Biochemist: How does an antibody grip a surface that mixes exposed hydrophobic side chains with charged loops? Burying one is favorable, but stripping water from the other has a price.

The target is the L-rhamnose-binding lectin ELEL-1 from Acroporidae, or possibly one domain of it: MRVELYGCCDFLSIIVCEGQTKEIRCESASKIRVLWANYGRLHRKTCPHSSIKTIDCRASTSLNNVRNICQDKTACTLRSNSGSFGGDPCGGTYKYLLVGYKCEN

The starting Fv is: VH: QVQLVQSGAEVKKPGASVKVSCETSGYTFTDDLISWVRQAPGHGLEWMGWIDPEDGDTNYAQKLQGRVTMTTDTSTSTAYMELRSLRSDDTAVYYCARGESIMFILDYWGQGTLVTVSS VL: DIQMTQSPSSVSASVGDRVTITCRASQGIIYMLAWFQHKPGKAPKLLIYAAETLKSGVPSRFSGSGSGTDFTLTISSLQPEDFATYYCQQNHRDTFTFGQGTRLEIK

In silico complex, binder last:
């Protein structure tokens, strides 16, 4: 669930499972500030799948790419695929894009 | 309001088992992991393992593999941790904590359950 | 399991001091690190997650930094209520191991 937050922190999060496309949208003309991002896999239980060979998977371009698309925008669209992040950082493992962000005036 | 309420203190003899309960409320029980963490007197926090209430999957700390079993009852939104073959160095306060689903952050904790193992 | 090593084991400081606690992971954990405050008789309290993100309601004198294997918790101006033991905790892989703790004593 893309922006559902429990135990509330100072930020919003979105998970985009492999092959999906999701939108970040800030309300009231607020702008997106990207805090962190990872395309790959850090945990087995996120976007569960039978094809998981590693949970130590990261695309080094993740933060820069998400910032290029989303930073200072009121909305942006994010795709979770290897082509968007400079190739496949871990073959044979079903991946996801995790983004942490704030909406700021 | 997210809440985790644990069962009361227990006194056990070496070789026995203990089962601590953790009743949750204020969120959808199957959405998040439950971790168990303990602290022996004079020691730091020790992560024991997690359970996923969605499918019963578990992952235990290597040190405790073979002695610990974590289970859930989704009808009562309750997690359980059973530690077997108790030793005196298992004397500790045992906590349950919710591992929220996006970042797996331990954001809400139970009040703790003191388990004393003595002959 | 990933080992987390904290330094120092304890520190004694005065109100108003700047205190720095470090944490080192035995392997890279990117930014998947949390800091907890633990006082006797209470459950641990989350202060910082994702290495540097302050949890809502935590005073701004607390800050975190680092990535990869080396991380730091800083209290910029120590207050009397900050007497506690502090733990780092990794949540990068499927194990959520803690550091051994740093006991902060107020002079």
């Amino acid at each position: 669930m893309r922006v559902e937050l429990y135990g509330c922190c100072d930020f919003l999060s979105i998970i985009v499972c492999e092959g999906q496309t999701k939108e970040i949208r800030c309300e009231s003309a607020s702008k997106i500030r990207v805090l962190w991002a990872n395309y790959g896999r850090l945990h087995r239980k996120t976007c569960p799948h039978s094809s998981i060979k590693t949970i130590d998977c990261r695309a080094s371009t993740s933060l820069n790419n998400v910032r290029n698309i989303c930073q200072d925008k009121t909305a942006c669209t994010l795709r979770s695929n290897s082509g968007s992040f400079g190739g496949d950082p871990c073959g044979g493992t079903y991946k996801y894009l995790l983004v942490g962000y704030k909406c700021e005036n | 309001q997210v809440q985790l309420v644990q069962s009361g203190a227990e006194v056990k003899k070496p070789g026995a088992s203990v089962k601590v309960s953790c009743e949750t409320s204020g969120y959808t029980f199957t959405d998040d992991l439950i971790s168990w963490v303990r602290q022996a007197p004079g020691h730091g926090l020790e992560w024991m393992g997690w359970i996923d209430p969605e499918d019963g999957d578990t992952n235990y700390a290597q040190k405790l593999q073979g002695r610990v079993t974590m289970t859930t009852d989704t009808s009562t939104s309750t997690a359980y941790m059973e530690l077997r073959s108790l030793r005196s160095d298992d004397t500790a306060v045992y906590y349950c904590a919710r591992g929220e689903s996006i970042m797996f952050i331990l954001d809400y904790w139970g009040q703790g359950t003191l388990v004393t193992v003595s002959s | 399991d990933i080992q987390m090593t904290q330094s120092p084991s304890s520190v004694s400081a005065s109100v108003g001091d700047r205190v720095t606690i470090t944490c080192r992971a035995s392997q890279g954990i990117i930014y998947m690190l949390a800091w907890f405050q633990h006082k006797p008789g209470k459950a641990p309290k989350l202060l910082i997650y994702a290495a540097e993100t302050l949890k809502s309601g935590v005073p701004s004198r607390f800050s975190g930094s680092g990535s990869g294997t080396d991380f730091t918790l800083t209290i910029s101006s120590l207050q009397p209520e900050d007497f506690a033991t502090y733990y780092c905790q990794q949540n990068h892989r499927d194990t959520f191991t803690f550091g051994q703790g740093t006991r902060l004593e107020i002079k």

Structural biologist: At the outset, CDR-H2 aspartates face the target's Lys45, CDR-L3 lies along its Leu42–Arg44 loop, and both chains surround its Trp36. All structures and binding effects here are computed, not measured. Numbering is sequential along each chain. Binder residues carry VH or VL; the rest are the target's. Each mutant is built on, and compared with, the best design so far, the reference.

Biochemist: With VH Glu100Leu and VL Asp94Glu, does the Fv attach better?

Structural biologist: Yes, it is predicted to, and this becomes the reference. In CDR-H3, VH Glu100 only grazed Tyr6, whereas leucine settles against nonpolar Cys9 and Phe11. In CDR-L3, the longer VL Glu94 preserves the salt bridge and backbone hydrogen bond to Arg44 and now rests on His43. Either substitution could be responsible.

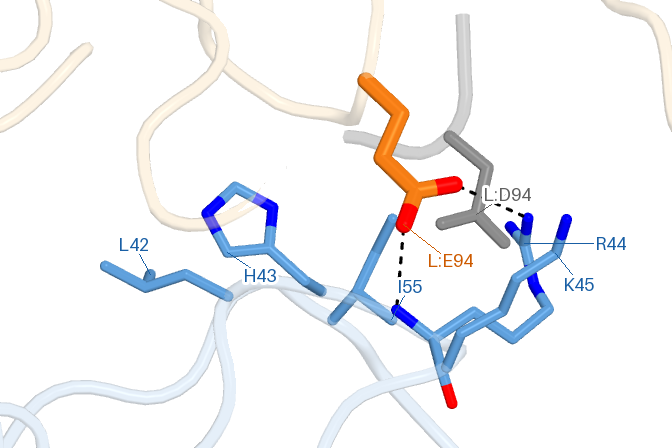
VL Asp94Glu near His43, Arg44 and Ile55, with the old side chain gray, the new one orange and target residues blue. Only one of the repeated predictions is pictured each time, with dashes for its possible hydrogen bonds; the text follows the consensus of the predictions, so the two can differ.

Biochemist: Gain, loss or no change from VL Glu94Thr with its neighbor VL Thr95Ser?

Structural biologist: A large predicted loss. Short, neutral threonine gives up both links to Arg44, while VL position 95 makes no lasting contact either way. The Fv shifts, and VH Asp55 and VH Asp57 lose their salt bridges to Lys45. The glutamate may anchor the whole arrangement.

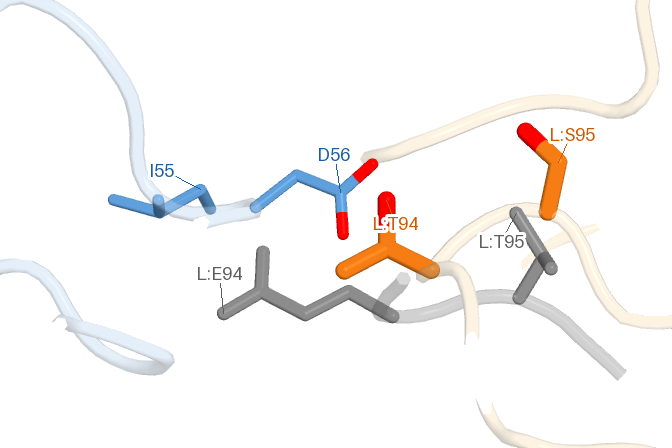
VL Glu94Thr and VL Thr95Ser near Ile55 and Asp56, with the old binder laid onto the new pose.

Biochemist: VL Tyr49Arg with VL Glu94Asp: keep or toss?

Structural biologist: Toss; predicted binding worsens. VL Tyr49, a framework residue, lay against Phe11 and Trp36. Arginine pairs with Asp10 but abandons Trp36. VL Asp94 retains only the Arg44 salt bridge, and the pose moves. The new charge pair apparently cannot repay the lost packing and hydrogen bonding.

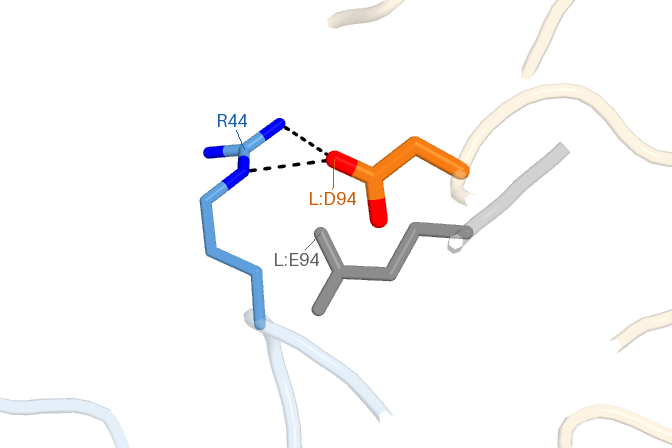
VL Glu94Asp beside Arg44, with the old binder laid onto the new pose.

Biochemist: Do VL Met32Ala and VL Glu94Thr do anything to binding?

Structural biologist: Yes, they are predicted to weaken it greatly. Trimming VL Met32 in CDR-L1 removes its contact with Leu42, and VL Thr94 holds only Ile55. The Fv shifts again. Both threonine mutants fare badly, which points toward VL position 94, though neither changes it alone.

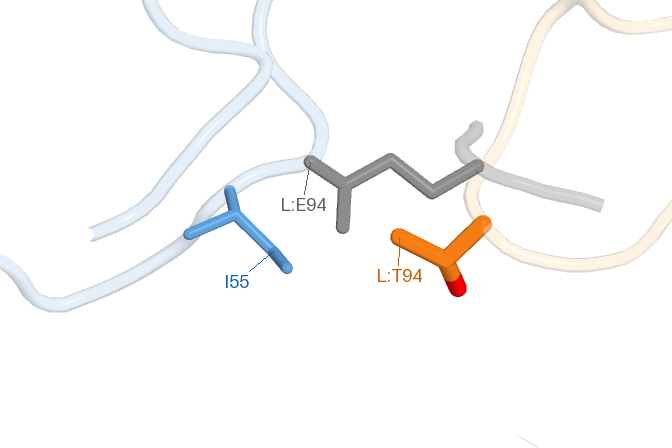
VL Glu94Thr beside Ile55, with the old binder laid onto the new pose.

Biochemist: Is attachment better with VH Ile102Phe and VL Glu94His?

Structural biologist: No, the model has it attaching less well. In CDR-H3, phenylalanine trades isoleucine's Phe11 contact and backbone hydrogen bond to His43 for Tyr6, Ile15, Trp36 and Leu98. VL His94 bonds to the Ile55 backbone but lets go of Arg44, and the pose changes. Wider hydrophobic contact seems not to make up for that.

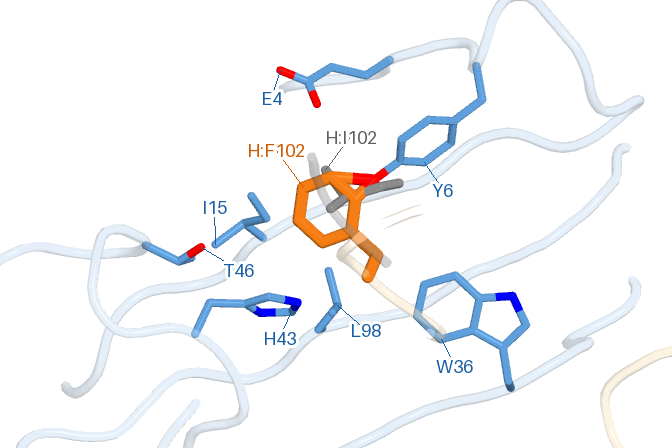
VH Ile102Phe among Tyr6, Ile15, Trp36 and Leu98.

Biochemist: VH Phe104Tyr with VL Asn91Glu: gain, loss or no change?

Structural biologist: A computed gain, so both enter the reference. Either ring at VH position 104, in CDR-H3, lies against His43. VL Asn91, in CDR-L3, had no stable partner, but glutamate reaches His43 and hydrogen-bonds to it. A carboxylate suits an imidazole, making that the likelier source, though the pair is not separated.

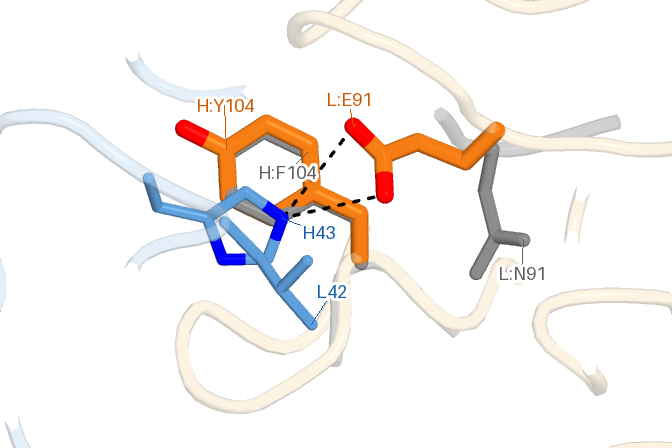
VH Phe104Tyr and VL Asn91Glu beside Leu42 and His43.

Biochemist: Would you keep or toss VH Asp57Gln with VL Ala50Glu?

Structural biologist: Toss; binding is expected to worsen. In CDR-H2, the salt bridge from VH Asp57 to Lys45 becomes a neutral hydrogen bond. In CDR-L2, VL Ala50 sat on Trp36, and glutamate puts a charge against both that ring and Phe11. Weaker pairing or a poorly solvated acid could each explain it.

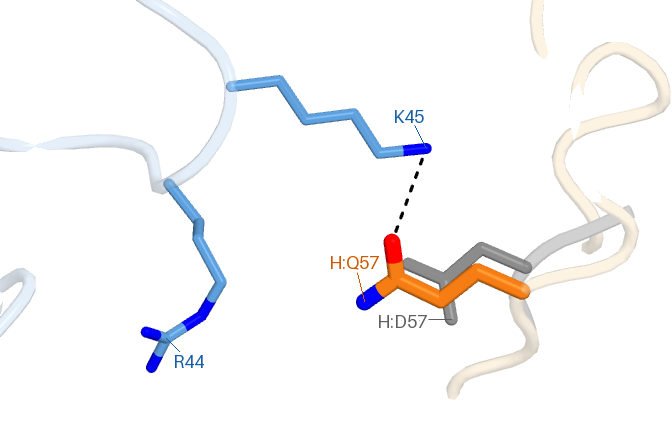
VH Asp57Gln near Arg44 and Lys45.

Biochemist: Do VH Asp52Leu and VL Met32Phe affect binding at all?

Structural biologist: Not really; the prediction is neutral, so the reference stands. In CDR-H2, leucine replaces a salt bridge to Lys45 with nonpolar contact, perhaps tolerable because two other aspartates remain nearby. VL Phe32 covers Leu42 as methionine did.

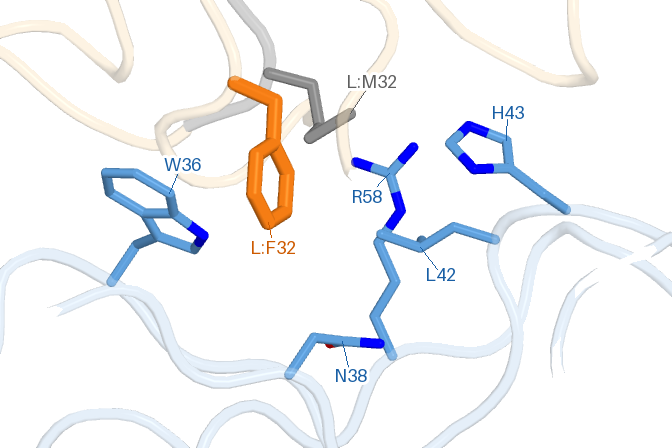
VL Met32Phe near Trp36, Leu42 and Arg58.

Biochemist: Does the Fv hold on better with VH Asp55Glu and VH Ile105Pro?

Structural biologist: No, less well, by prediction. The longer CDR-H2 acid still pairs with Lys45. VH Ile105 had no steady partner, and proline merely brushes Arg2. But the pose shifts, VH Ile102 leaves Tyr6 and Leu98, and VH Tyr104 leaves His43. Proline's constrained backbone may be reshaping CDR-H3.

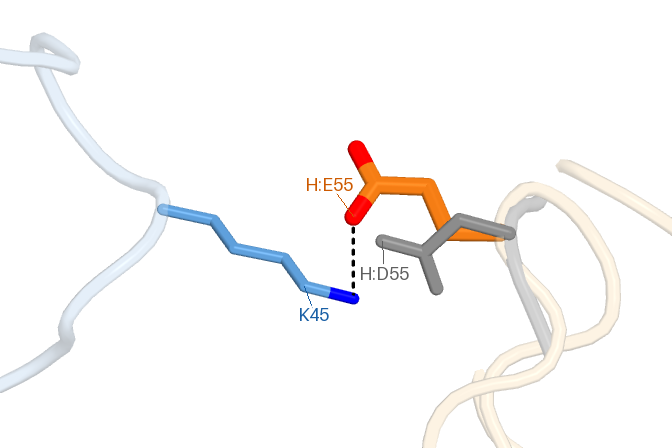
VH Asp55Glu beside Lys45.

Biochemist: Gain, loss or no change for VH Tyr108His with VL Glu94Asp?

Structural biologist: A modelled loss. VH position 108, at the end of CDR-H3, goes from no regular contact to grazing Cys8. VL Asp94 still pairs with Arg44, but here misses its backbone and His43. With both aspartate mutants falling behind, I infer that reach matters as well as charge.

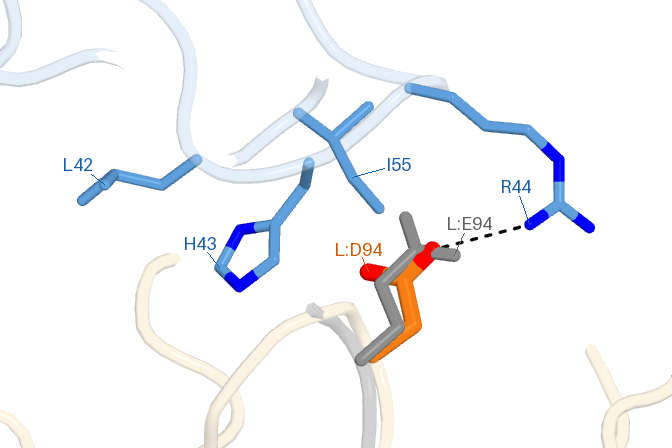
VL Glu94Asp near His43, Arg44 and Ile55.

Biochemist: Keep or toss VH Ser101Gly with VH Ile102Thr?

Structural biologist: Either; predicted binding is unaffected, and the reference stays. VH Ser101 hardly met His43, and glycine hardly meets Tyr6. Threonine exchanges isoleucine's Tyr6 and Leu98 contacts for Ile15 and a backbone hydrogen bond to His43. This stretch of CDR-H3 seems to have comparable alternatives.

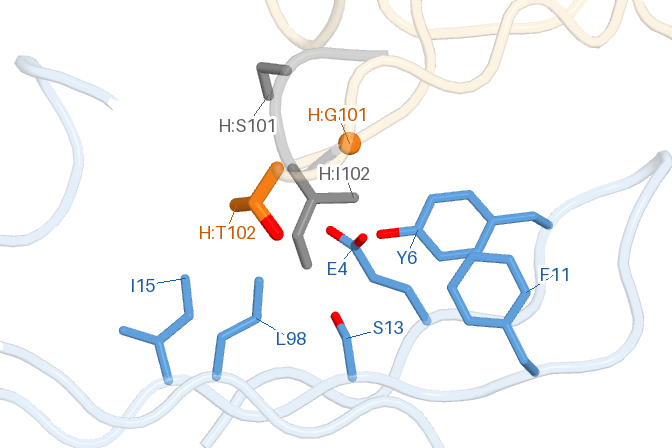
VH Ile102Thr and VH Ser101Gly near Tyr6, Ile15 and Leu98.

Biochemist: Do VH Asp52Tyr and VH Tyr108Gln make any difference?

Structural biologist: Not appreciably in the prediction, so neither is adopted. Tyrosine leans on Lys45 in place of the salt bridge, and VH Gln108 just skims Cys8. As with leucine, contact with the lysine appears to serve at VH position 52 without a charge.

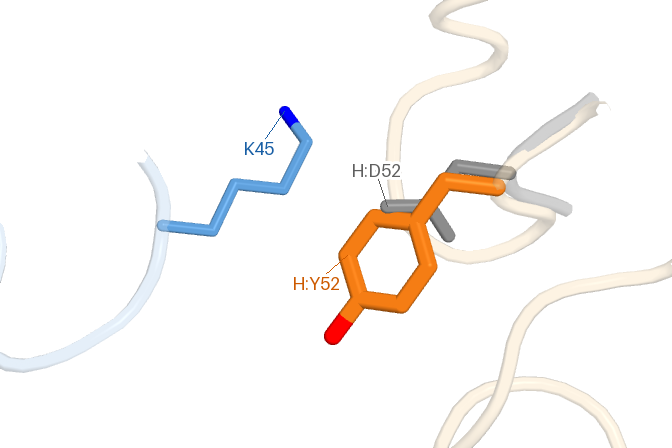
VH Asp52Tyr beside Lys45.

Biochemist: Is the target held better after VH Ser101Ile and VH Tyr104Phe?

Structural biologist: No, about as before in the model, leaving the reference unchanged. VH Ile101 reaches Arg2, which also picks up salt bridges from CDR-H2, while VL Met32 slips off Leu42. Phenylalanine stays on His43. The tyrosine hydroxyl looks dispensable, unless the isoleucine masks its loss.

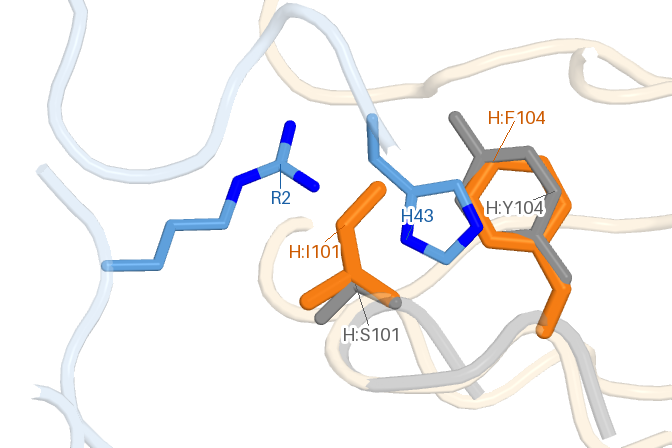
VH Ser101Ile and VH Tyr104Phe near Arg2 and His43.

Biochemist: What about VL Ile30Gly with VL Thr53Asn: gain, loss or no change?

Structural biologist: A predicted gain, and the new reference. In CDR-L1, glycine gives up most of isoleucine's contact with Arg58. In CDR-L2, threonine only brushed Leu35 and Trp36, whereas asparagine nestles against Leu35 and hydrogen-bonds to its backbone. Nearby, VL Glu52 gains a salt bridge to Arg67. These polar links plausibly help, though glycine may contribute too.

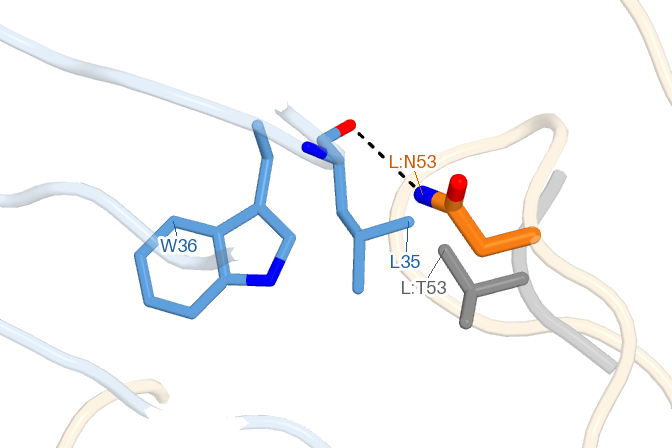
VL Thr53Asn beside Leu35 and Trp36.

Biochemist: VL Tyr31Thr with VL Glu91Ser: keep or toss?

Structural biologist: Toss; computed binding worsens. VL Tyr31, in CDR-L1, lay on Trp36 and Leu63 and hydrogen-bonded to the Ala37 backbone, while VL Glu91 held His43. Both replacements lose steady contact, presumably being too short. VL Asn53's bond to Leu35 goes as well.

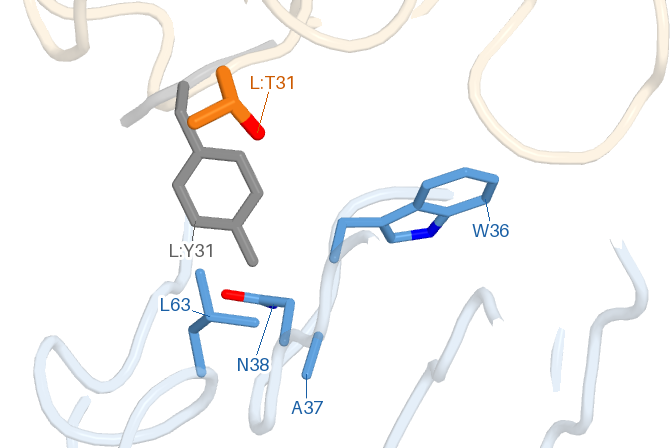
VL Tyr31Thr near Trp36, Ala37 and Leu63.

Biochemist: Do VL Lys55Trp and VL Arg93Lys do anything to binding?

Structural biologist: Not really; they come out neutral in the calculation and are not carried forward. In CDR-L2, tryptophan finds Asp10 and Phe11, where lysine had no consistent partner. In CDR-L3, VL Lys93 stays against Ile55 and Asp56 but lacks arginine's salt bridge to the latter. The effects may cancel, or both may be small.

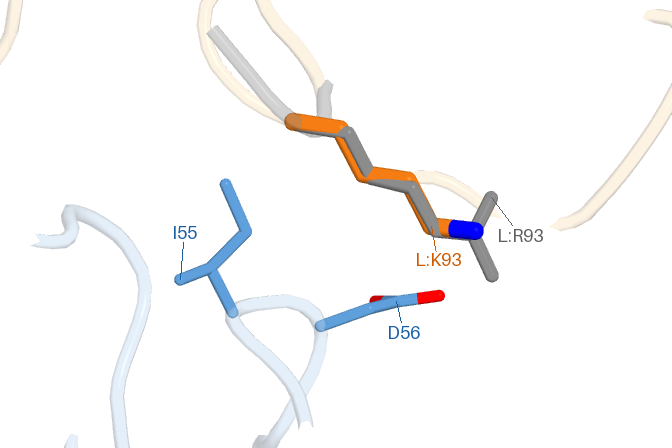
VL Arg93Lys beside Ile55 and Asp56.

Biochemist: Does the Fv attach better with VH Asp57Glu and VL Glu91Asp?

Structural biologist: No, it is expected to attach less well, although both charges are conserved. VH Glu57 keeps the Lys45 salt bridge but loses the packing there. VL Asp91, one methylene shorter, no longer holds His43. Asparagine and serine did not hold it steadily either, suggesting that glutamate's length matters.

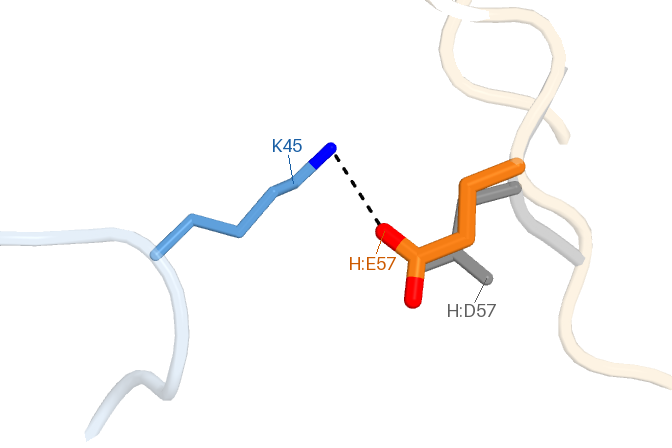
VH Asp57Glu beside Lys45.

Biochemist: Gain, loss or no change from VH Ser101Ile with VL His92Trp?

Structural biologist: A loss, as modelled. VH Ile101 presses on Arg2 and His43, where serine made only glancing contacts. In CDR-L3, tryptophan drops histidine's hydrogen bond to Asp56 and engages Arg58. His43 loses both VL Glu91's hydrogen bond and VH Tyr104's packing. The isoleucine was tolerated earlier, so I suspect the tryptophan or the combination.

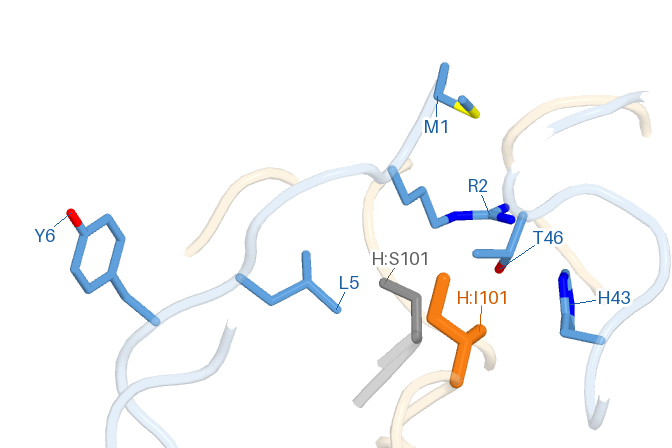
VH Ser101Ile near Arg2 and His43.

Biochemist: Which design comes out best overall?

Structural biologist: The one carrying VH Glu100Leu and Phe104Tyr, with VL Ile30Gly, Thr53Asn, Asn91Glu and Asp94Glu. It is predicted to bind far better than the start, with a confidently modelled interface.

Its sequence is: VH: QVQLVQSGAEVKKPGASVKVSCETSGYTFTDDLISWVRQAPGHGLEWMGWIDPEDGDTNYAQKLQGRVTMTTDTSTSTAYMELRSLRSDDTAVYYCARGLSIMYILDYWGQGTLVTVSS VL: DIQMTQSPSSVSASVGDRVTITCRASQGIGYMLAWFQHKPGKAPKLLIYAAENLKSGVPSRFSGSGSGTDFTLTISSLQPEDFATYYCQQEHRETFTFGQGTRLEIK

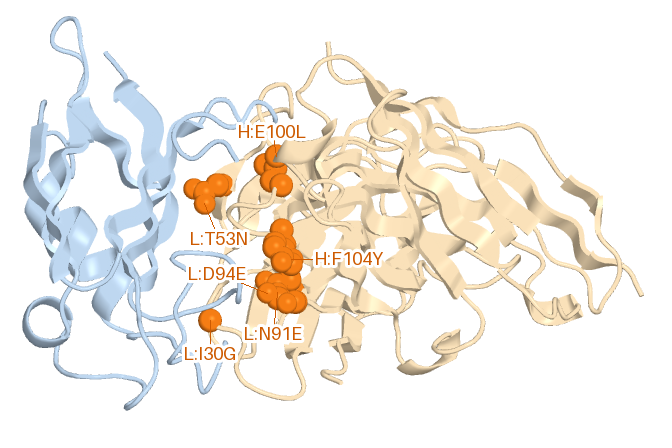
The whole final complex, with the target pale blue, the binder pale orange and side chains that differ from the start as orange spheres.

Biochemist: So what does this target want from a binder?

Structural biologist: The predictions favor long acids at VL positions 91 and 94, reaching His43 and the Arg44 backbone, with an aromatic ring at VH position 104 against His43. VL His92 and VL Arg93 attend to Asp56. Lys45 suits aspartates at VH positions 55 and 57, while VH position 52 also accepts leucine or tyrosine.

Across Cys8, Cys9, Phe11 and Trp36, they favor nonpolar or aromatic cover from VH Leu100, VH Met103, VL Tyr31, VL Tyr49 and VL Ala50, with an amide at VL position 53 bonding to the Leu35 backbone.

Because substitutions came in pairs, individual credit remains an inference. Still, the predictions argue against shortening or neutralizing either CDR-L3 glutamate, placing charges against Phe11 and Trp36, shrinking VL Tyr31, or introducing proline at VH position 105 or tryptophan at VL position 92.